Side-chain replacements in a minibinder against a Desulfovibrionaceae nucleotidyl transferase domain

The binder covered a largely nonpolar helix face, the loop preceding it, and a neighbouring strand with its adjoining polar residues. This surface belonged to a polymerase nucleotidyl transferase domain-containing protein from Desulfovibrionaceae.

Target sequence: MTATTQTKHPPAGLEALATQIRPVLERYGVVSASVFGSLARGEERPESDVDLLVEFDANATLLTLAGLEAELCRELGREVDVVTPRGLKKMIRPQVMAEQVRIYG

Starting minibinder, 73 residues: PIYILGNLNFRRLRVILSEENAEVRIDKEFRRIAREMGVSEERIIRLLRKAADDAEVSTKDGDLIVRIRKRLQ

All structures and all gains or losses in binding were computed, and none was checked by experiment. Target residues are labelled as such, and all others belong to the binder.

Initially, Leu5, Leu13, Ile44 and Leu47 surrounded target Leu62, while Phe30 and Met37 covered target Leu63. Leu8 lay against target Phe56, Ala60, Thr61 and Leu65, and Asn9 formed a backbone hydrogen bond with target Ala60. Arg43, Arg46 and Lys50 paired with an acidic patch formed by target Glu69 and Asp81.

Step 1. With Ile16 to Phe, Ile44 to Val and Leu47 to Ile, the design was predicted to bind far better and became the running best. In helix 3, Val44 stayed on target Leu62, while Ile47 left it but kept target Leu65 and Ala66. Position 16 had no lasting contact in either form. The binder shifted, bringing Phe10 onto target Leu63 and seating Leu13 against target Phe56, with a backbone hydrogen bond to target Ala60. The β-branched side chains may have favored this seating, but no replacement was tested alone.

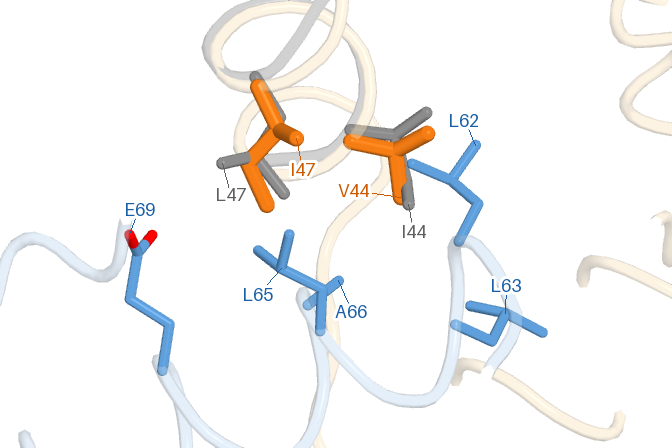
Leu47 to Ile and Ile44 to Val near target Leu62, Leu65 and Ala66, with old side chains gray, new ones orange and target residues blue. These views use one predicted model apiece and draw its polar contacts as dashes; a bond that most other predictions lack is treated as absent in the text.

Step 2. Leu8 to Ala, Arg14 to Glu and Arg71 to Asn were together predicted to be strongly deleterious. Neither loop residue, Leu8 or Arg71, had held the target in the running best. Glu14 in helix 1 gained a hydrogen bond to target Thr84 and closer contact with target Arg86, but the binder moved and Leu13 lost its seat, which probably outweighed those gains.

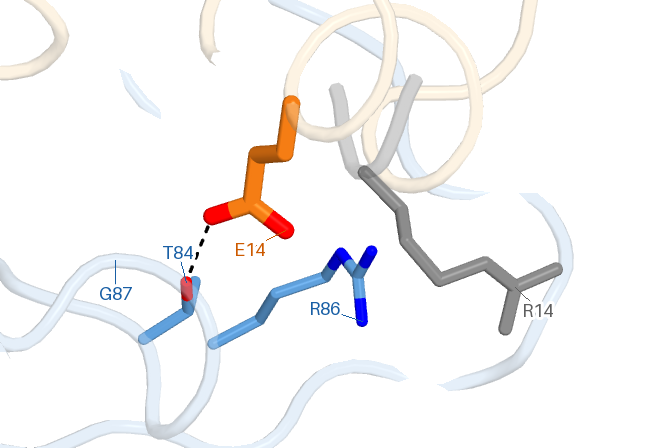
Arg14 to Glu near target Thr84, Arg86 and Gly87.

Step 3. Tyr3 to Ile, Phe30 to Leu and Ile33 to Glu were expected to hurt greatly. Position 3 lost a faint contact with target Asn59. Both helix 2 positions still met target Leu63, but Phe10 left it and Leu13 was unseated. A smaller side chain and a carboxylate plausibly made a poorer cover for that leucine.

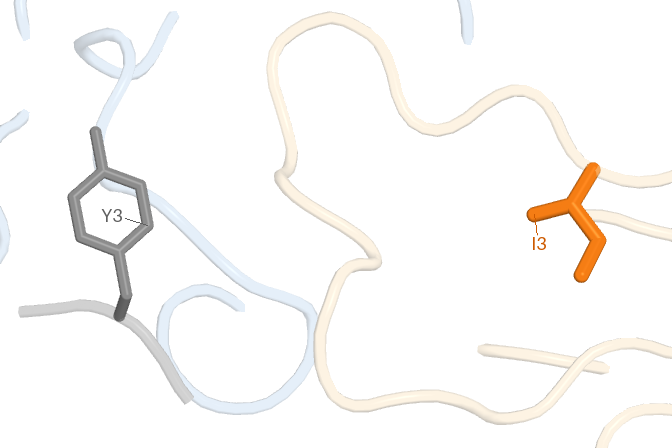
Tyr3 to Ile, with no target residue close enough to draw.

Step 4. The variant carrying Arg14 to Lys, Arg43 to Asn and Leu48 to Glu was predicted to bind far worse, and could not be placed reliably on the target. Arg14 had made only light contacts, but Arg43 had formed a salt bridge with target Glu69 and Leu48 had rested on target Leu62. Removing a charge pair and putting an acid against a leucine were both likely costs.

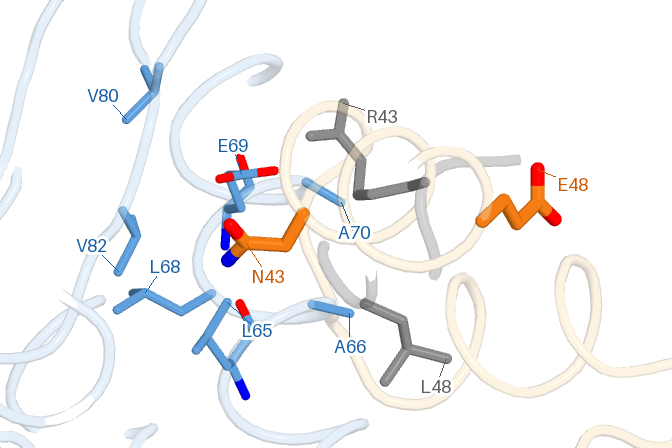
Arg43 to Asn and Leu48 to Glu, with target Ala66, Glu69 and Ala70.

Step 5. Phe10 to Asn, Arg11 to Tyr and Ala52 to Val, all in loops, were predicted to be highly deleterious. Asn10 gave up target Leu63, and position 52 no longer grazed target Lys89. Tyr11 reached target Thr61 and Leu63, but Leu13 was displaced, suggesting that a ring one position along could not stand in for Phe10.

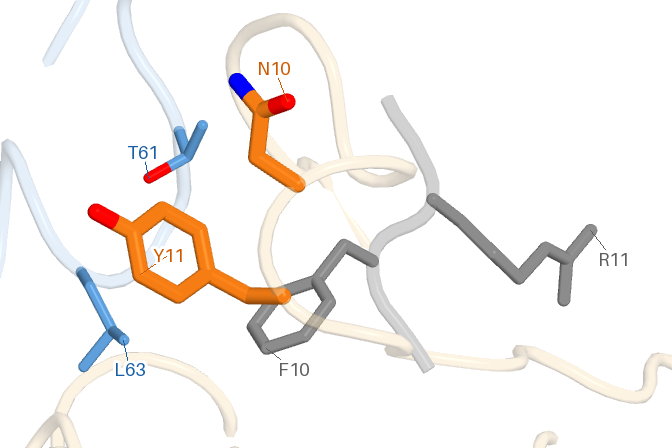
Arg11 to Tyr and Phe10 to Asn near target Thr61 and Leu63.

Step 6. Phe10 to Thr, Arg12 to Phe and Val39 to Trp were expected to hurt severely, and no dependable complex emerged. Phe10 had covered target Leu63, and Arg12 had hydrogen-bonded to the backbone of target Ala58. Loop residue Val39 had sat on target Ala66, where an indole may have been too bulky.

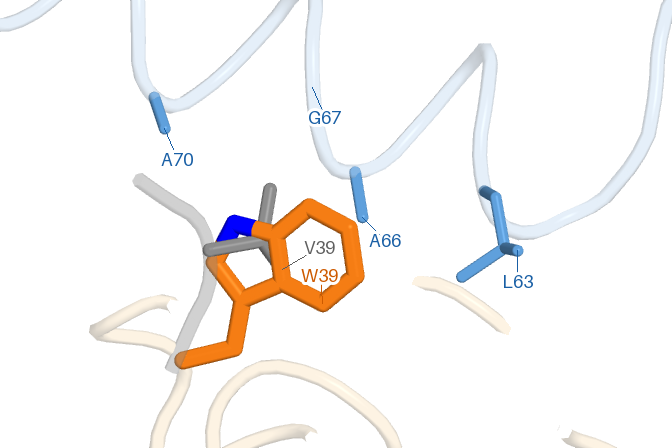
Val39 to Trp near target Leu63, Ala66 and Ala70.

Step 7. After Ile2 to Phe, Phe30 to Tyr and Ile47 to Ala, the design was predicted to bind much worse. Position 2 stayed free, Tyr30 only brushed target Leu63, and Ala47 traded target Leu65 for target Leu62. The shifted binder gained salt bridges from Arg43 and Arg46 to target Glu79, which apparently did not repay looser nonpolar packing and the unseating of Leu13.

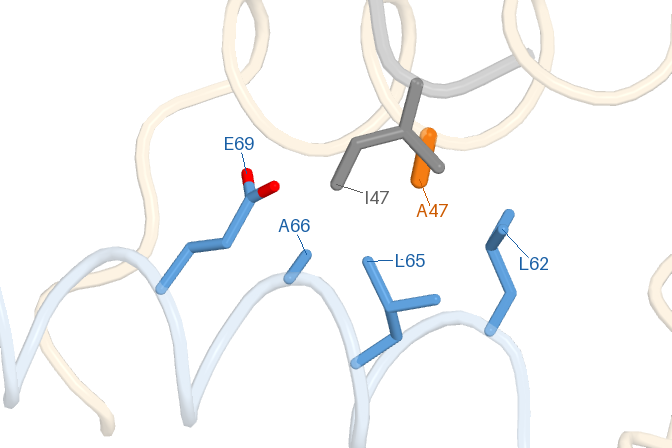
Ile47 to Ala near target Leu62, Leu65 and Ala66.

Step 8. Phe30 to Val, Arg43 to Glu and Lys50 to Tyr were predicted to be strongly deleterious, leaving the binder's position uncertain. Two positive charges facing the acidic patch were removed, and Glu43 probably repelled target Glu69. Valine also offered less surface than phenylalanine to target Leu63.

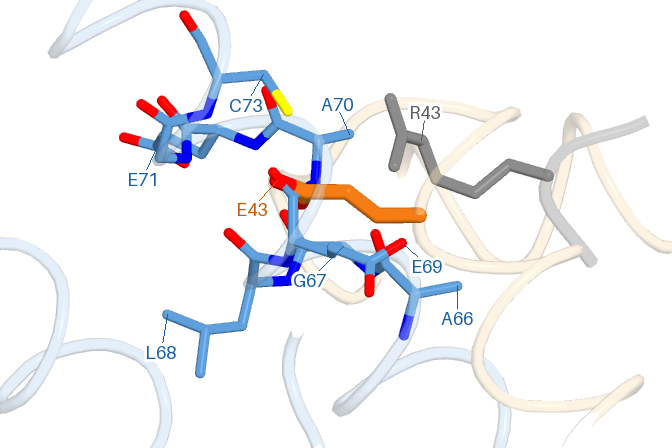
Arg43 to Glu near target Ala66, Glu69 and Ala70.

Step 9. Combining Phe10 to Leu, Arg43 to Asn and Ala52 to Val was expected to hurt badly, and gave no trustworthy arrangement. Ala52 had only skimmed target Lys89, so the likelier causes were loss of the ring on target Leu63 and of the charge opposite target Glu69.

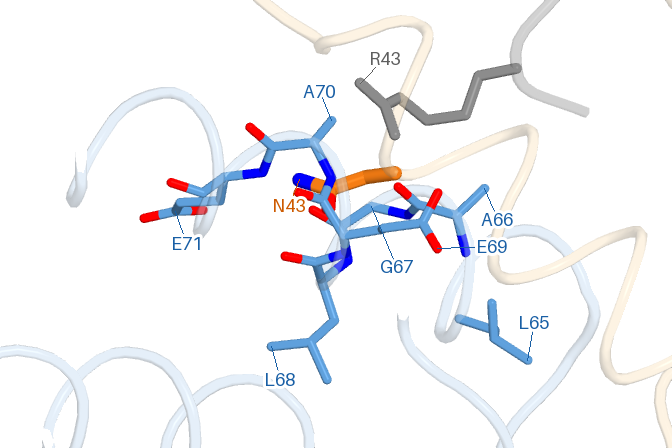
Arg43 to Asn near target Ala66, Glu69 and Ala70.

Step 10. With Tyr3 to Glu, Ile33 to Trp and Ala34 to Tyr, the design was predicted to bind far worse. Its placement was unresolved. Tyr3 had been peripheral, whereas Ile33 had lain on target Leu63 with Ala34 just in reach, so two large rings may have crowded that face of helix 2.

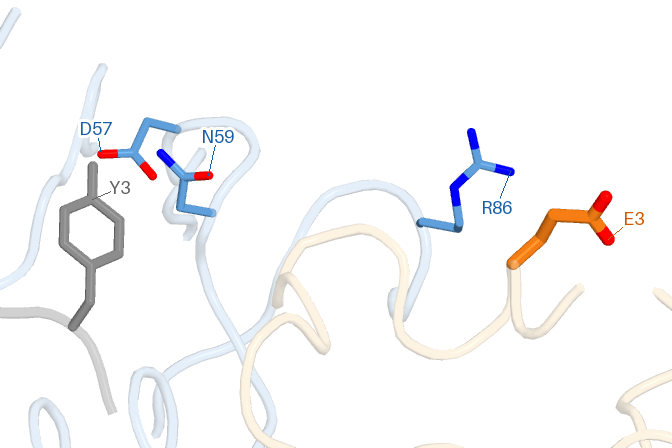
Tyr3 to Glu near target Asp57, Asn59 and Arg86.

Step 11. Leu17 to Tyr, Ala34 to Phe and Gly38 to Ser were predicted to be very deleterious. Phe34 made fuller contact with target Leu63, and Ser38 kept the backbone hydrogen bond to target Arg74. However, Tyr17 lost the leucine's contacts with target Thr84 and Arg86, and Leu13 left its seat, pointing to helix 1 as the probable trouble.

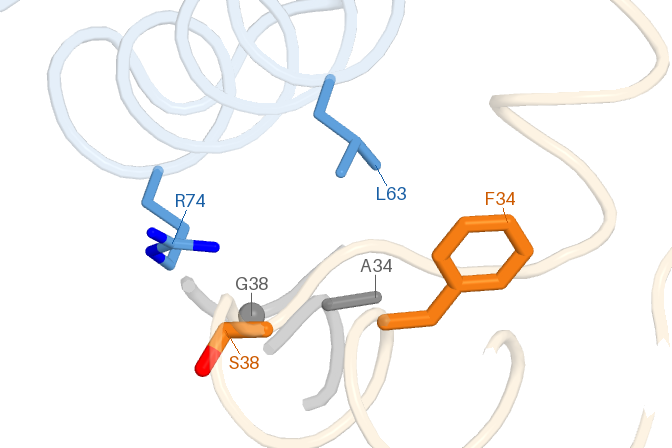
Gly38 to Ser and Ala34 to Phe near target Leu63 and Arg74.

Step 12. The loop replacements Arg11 to Ser, Val39 to Met and Ala52 to Tyr were expected to hurt greatly, and yielded no reliable model of the complex. Arg11 and Ala52 had made only glancing contacts. Methionine may have fitted target Ala66 less well than the compact valine, but the cause remained unclear.

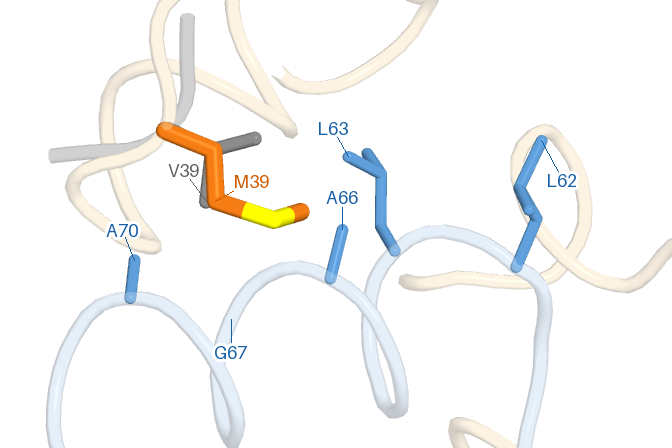
Val39 to Met near target Leu63, Ala66 and Gly67.

Step 13. The variant with Ile4 to Leu, Leu17 to Trp and Ala34 to Met was predicted to bind worse. Position 4 remained free, and position 34 still only grazed target Leu63. Like tyrosine, Trp17 lost hold of the target while Leu13 was dislodged, suggesting that a large ring suited this position poorly.

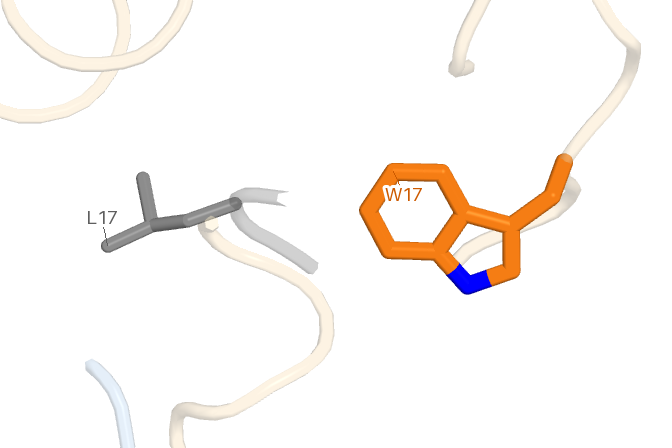
Leu17 to Trp, with no target residue close enough to draw.

Step 14. Tyr3 to Met, Ser18 to Gln and Met37 to Gln were predicted to be strongly deleterious. Positions 3 and 18 had been marginal to the interface. Gln37 retained little of the methionine's contact with target Leu63, and Phe10 and Leu13 both slipped. A polar amide was probably a poor partner for that leucine.

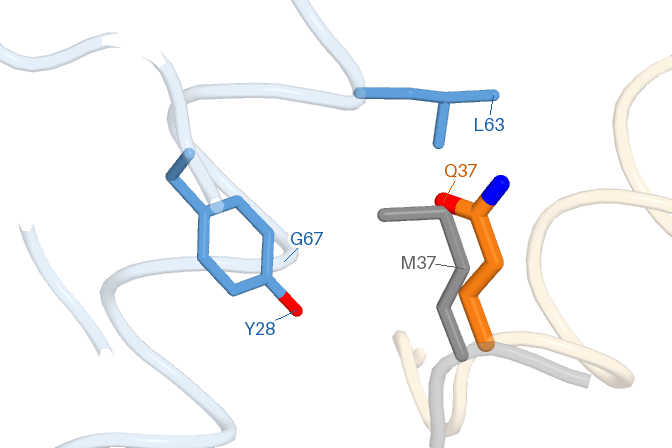
Met37 to Gln near target Tyr28, Leu63 and Gly67.

Step 15. Leu13 to Arg, Met37 to Tyr and Val39 to Met were expected to hurt severely, and the binder found no well-defined position. Leu13 had filled the site lined by target Phe56, Ala60, Thr61 and Leu65, where burying a charge would be costly. Added bulk at target Leu63 and Ala66 may have contributed.

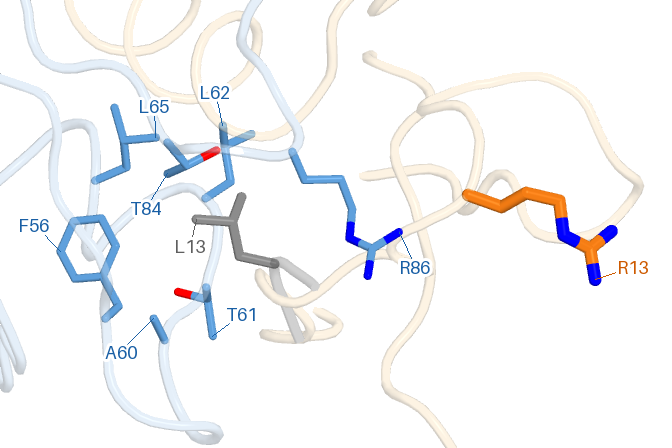
Leu13 to Arg near target Phe56, Ala60 and Leu65.

Step 16. Lys50 to Arg, Lys70 to Arg and Arg71 to Asn were predicted to be beneficial, and all three joined the running best. Arg50 in helix 3 kept the salt bridges to target Glu69 and Asp81, lay against the latter, and hydrogen-bonded to the backbone of target Val82. Two previously free loop positions also engaged: Arg70 bonded to the backbone of target Arg86, and Asn71 brushed target Lys90. Elsewhere, Ile2 met target Tyr28 and Arg12 met target Asn59. Arginine's extra hydrogen-bond donors may have helped, although the replacements were not separated.

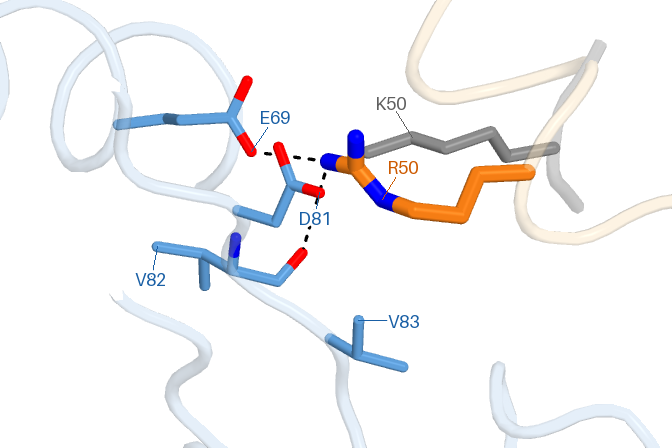
Lys50 to Arg near target Glu69, Asp81 and Val82.

Step 17. With Leu13 to Arg, Arg43 to Gly and Arg70 to Glu, the design was predicted to bind far worse than the new running best. All three positions lost their contacts, including the salt bridge to target Glu69. Leu8 and Asn9 returned to target Ala60, as in the starting design, consistent with that nonpolar site rejecting arginine.

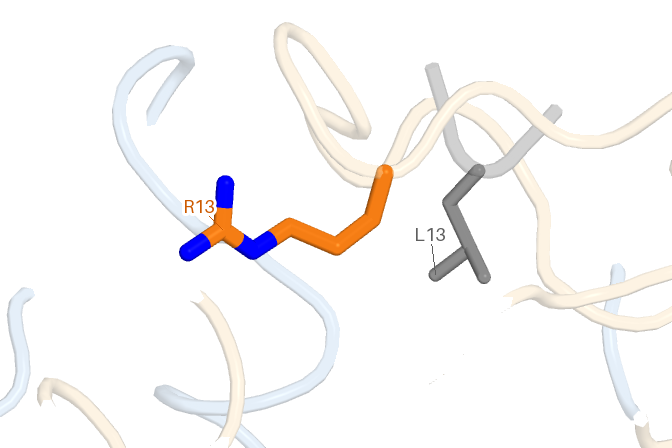
Leu13 to Arg, with no target residue close enough to draw.

Step 18. Arg46 to Asn, Ile47 to Ala and Arg70 to Phe were expected to hurt greatly, and left the complex poorly defined. Arg46 had only skimmed target Glu69. More probably, alanine could not span target Leu65, Ala66 and Glu69 as Ile47 had, and the Phe70 side chain could not donate a hydrogen bond to the backbone of target Arg86.

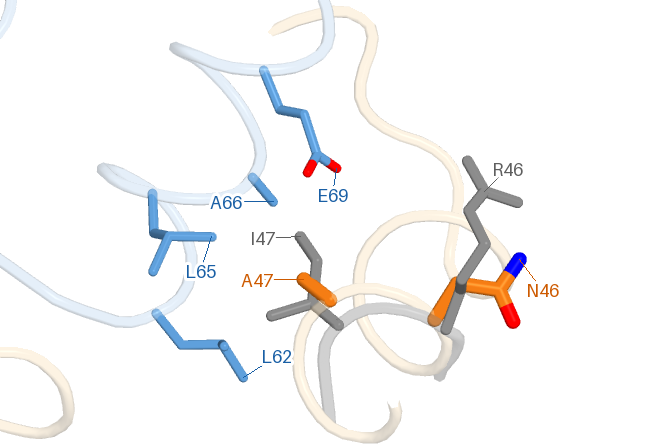
Ile47 to Ala and Arg46 to Asn near target Leu65, Ala66 and Glu69.

Step 19. Leu17 to Trp, Arg50 to Lys and Ala52 to Asp were predicted to be highly deleterious. The binder shifted, Trp17 lost target Arg86, and position 52 lost its backbone hydrogen bond to target Lys89. Lys50 preserved the salt bridges and the bond to target Val82, so the other two replacements were the likelier causes.

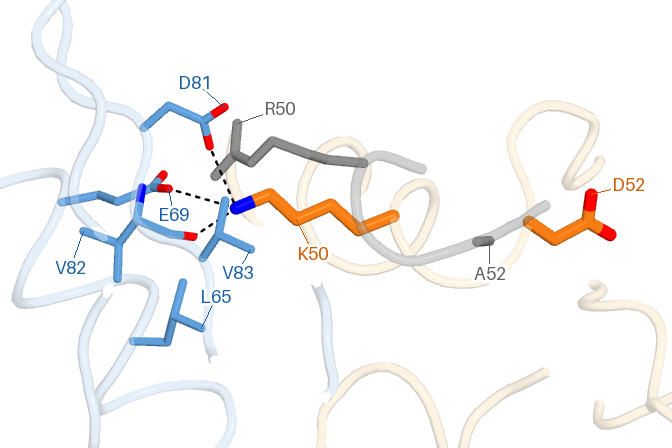
Arg50 to Lys and Ala52 to Asp, with target Glu69, Asp81 and Val82.

The best design overall came from step 16 and was predicted to bind far better than the starting design, with a confidently modelled interface. It carried Ile16 to Phe, Ile44 to Val, Leu47 to Ile, Lys50 to Arg, Lys70 to Arg and Arg71 to Asn.

Final sequence: PIYILGNLNFRRLRVFLSEENAEVRIDKEFRRIAREMGVSEERVIRILRRAADDAEVSTKDGDLIVRIRRNLQ

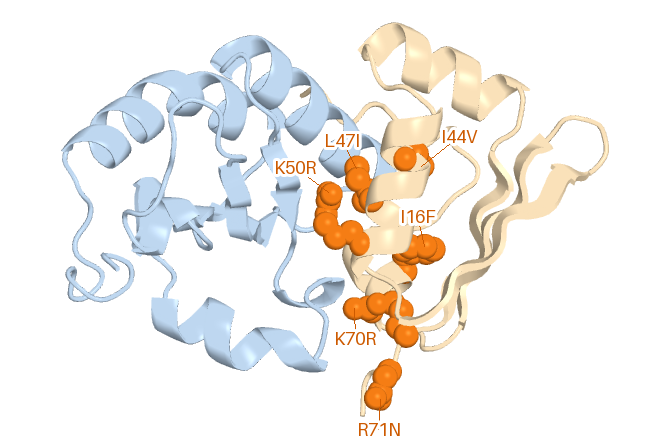
The whole final complex, with the target pale blue, the binder pale orange and side chains that differ from the start as orange spheres.

Because replacements always came in groups, the preferences of single positions were inferred. The predictions favored a nonpolar centre, with Leu13 seated against target Phe56 and backbone-bonded to target Ala60. Around it, they favored Phe10, Phe30, Ile33 and Met37 over target Leu63, Val44 and Leu48 on target Leu62, and the β-branched Val39 and Ile47 on target Ala66. At the rim, they favored positive charges at positions 43 and 50 facing target Glu69 and Asp81, with leucine at 17 and a hydrogen-bond donor at 70 beside target Arg86. They disfavored polar or charged groups in the centre, bulkier residues at 17, 34 and 39, truncation of Ile47, and new contacts gained at the price of unseating Leu13.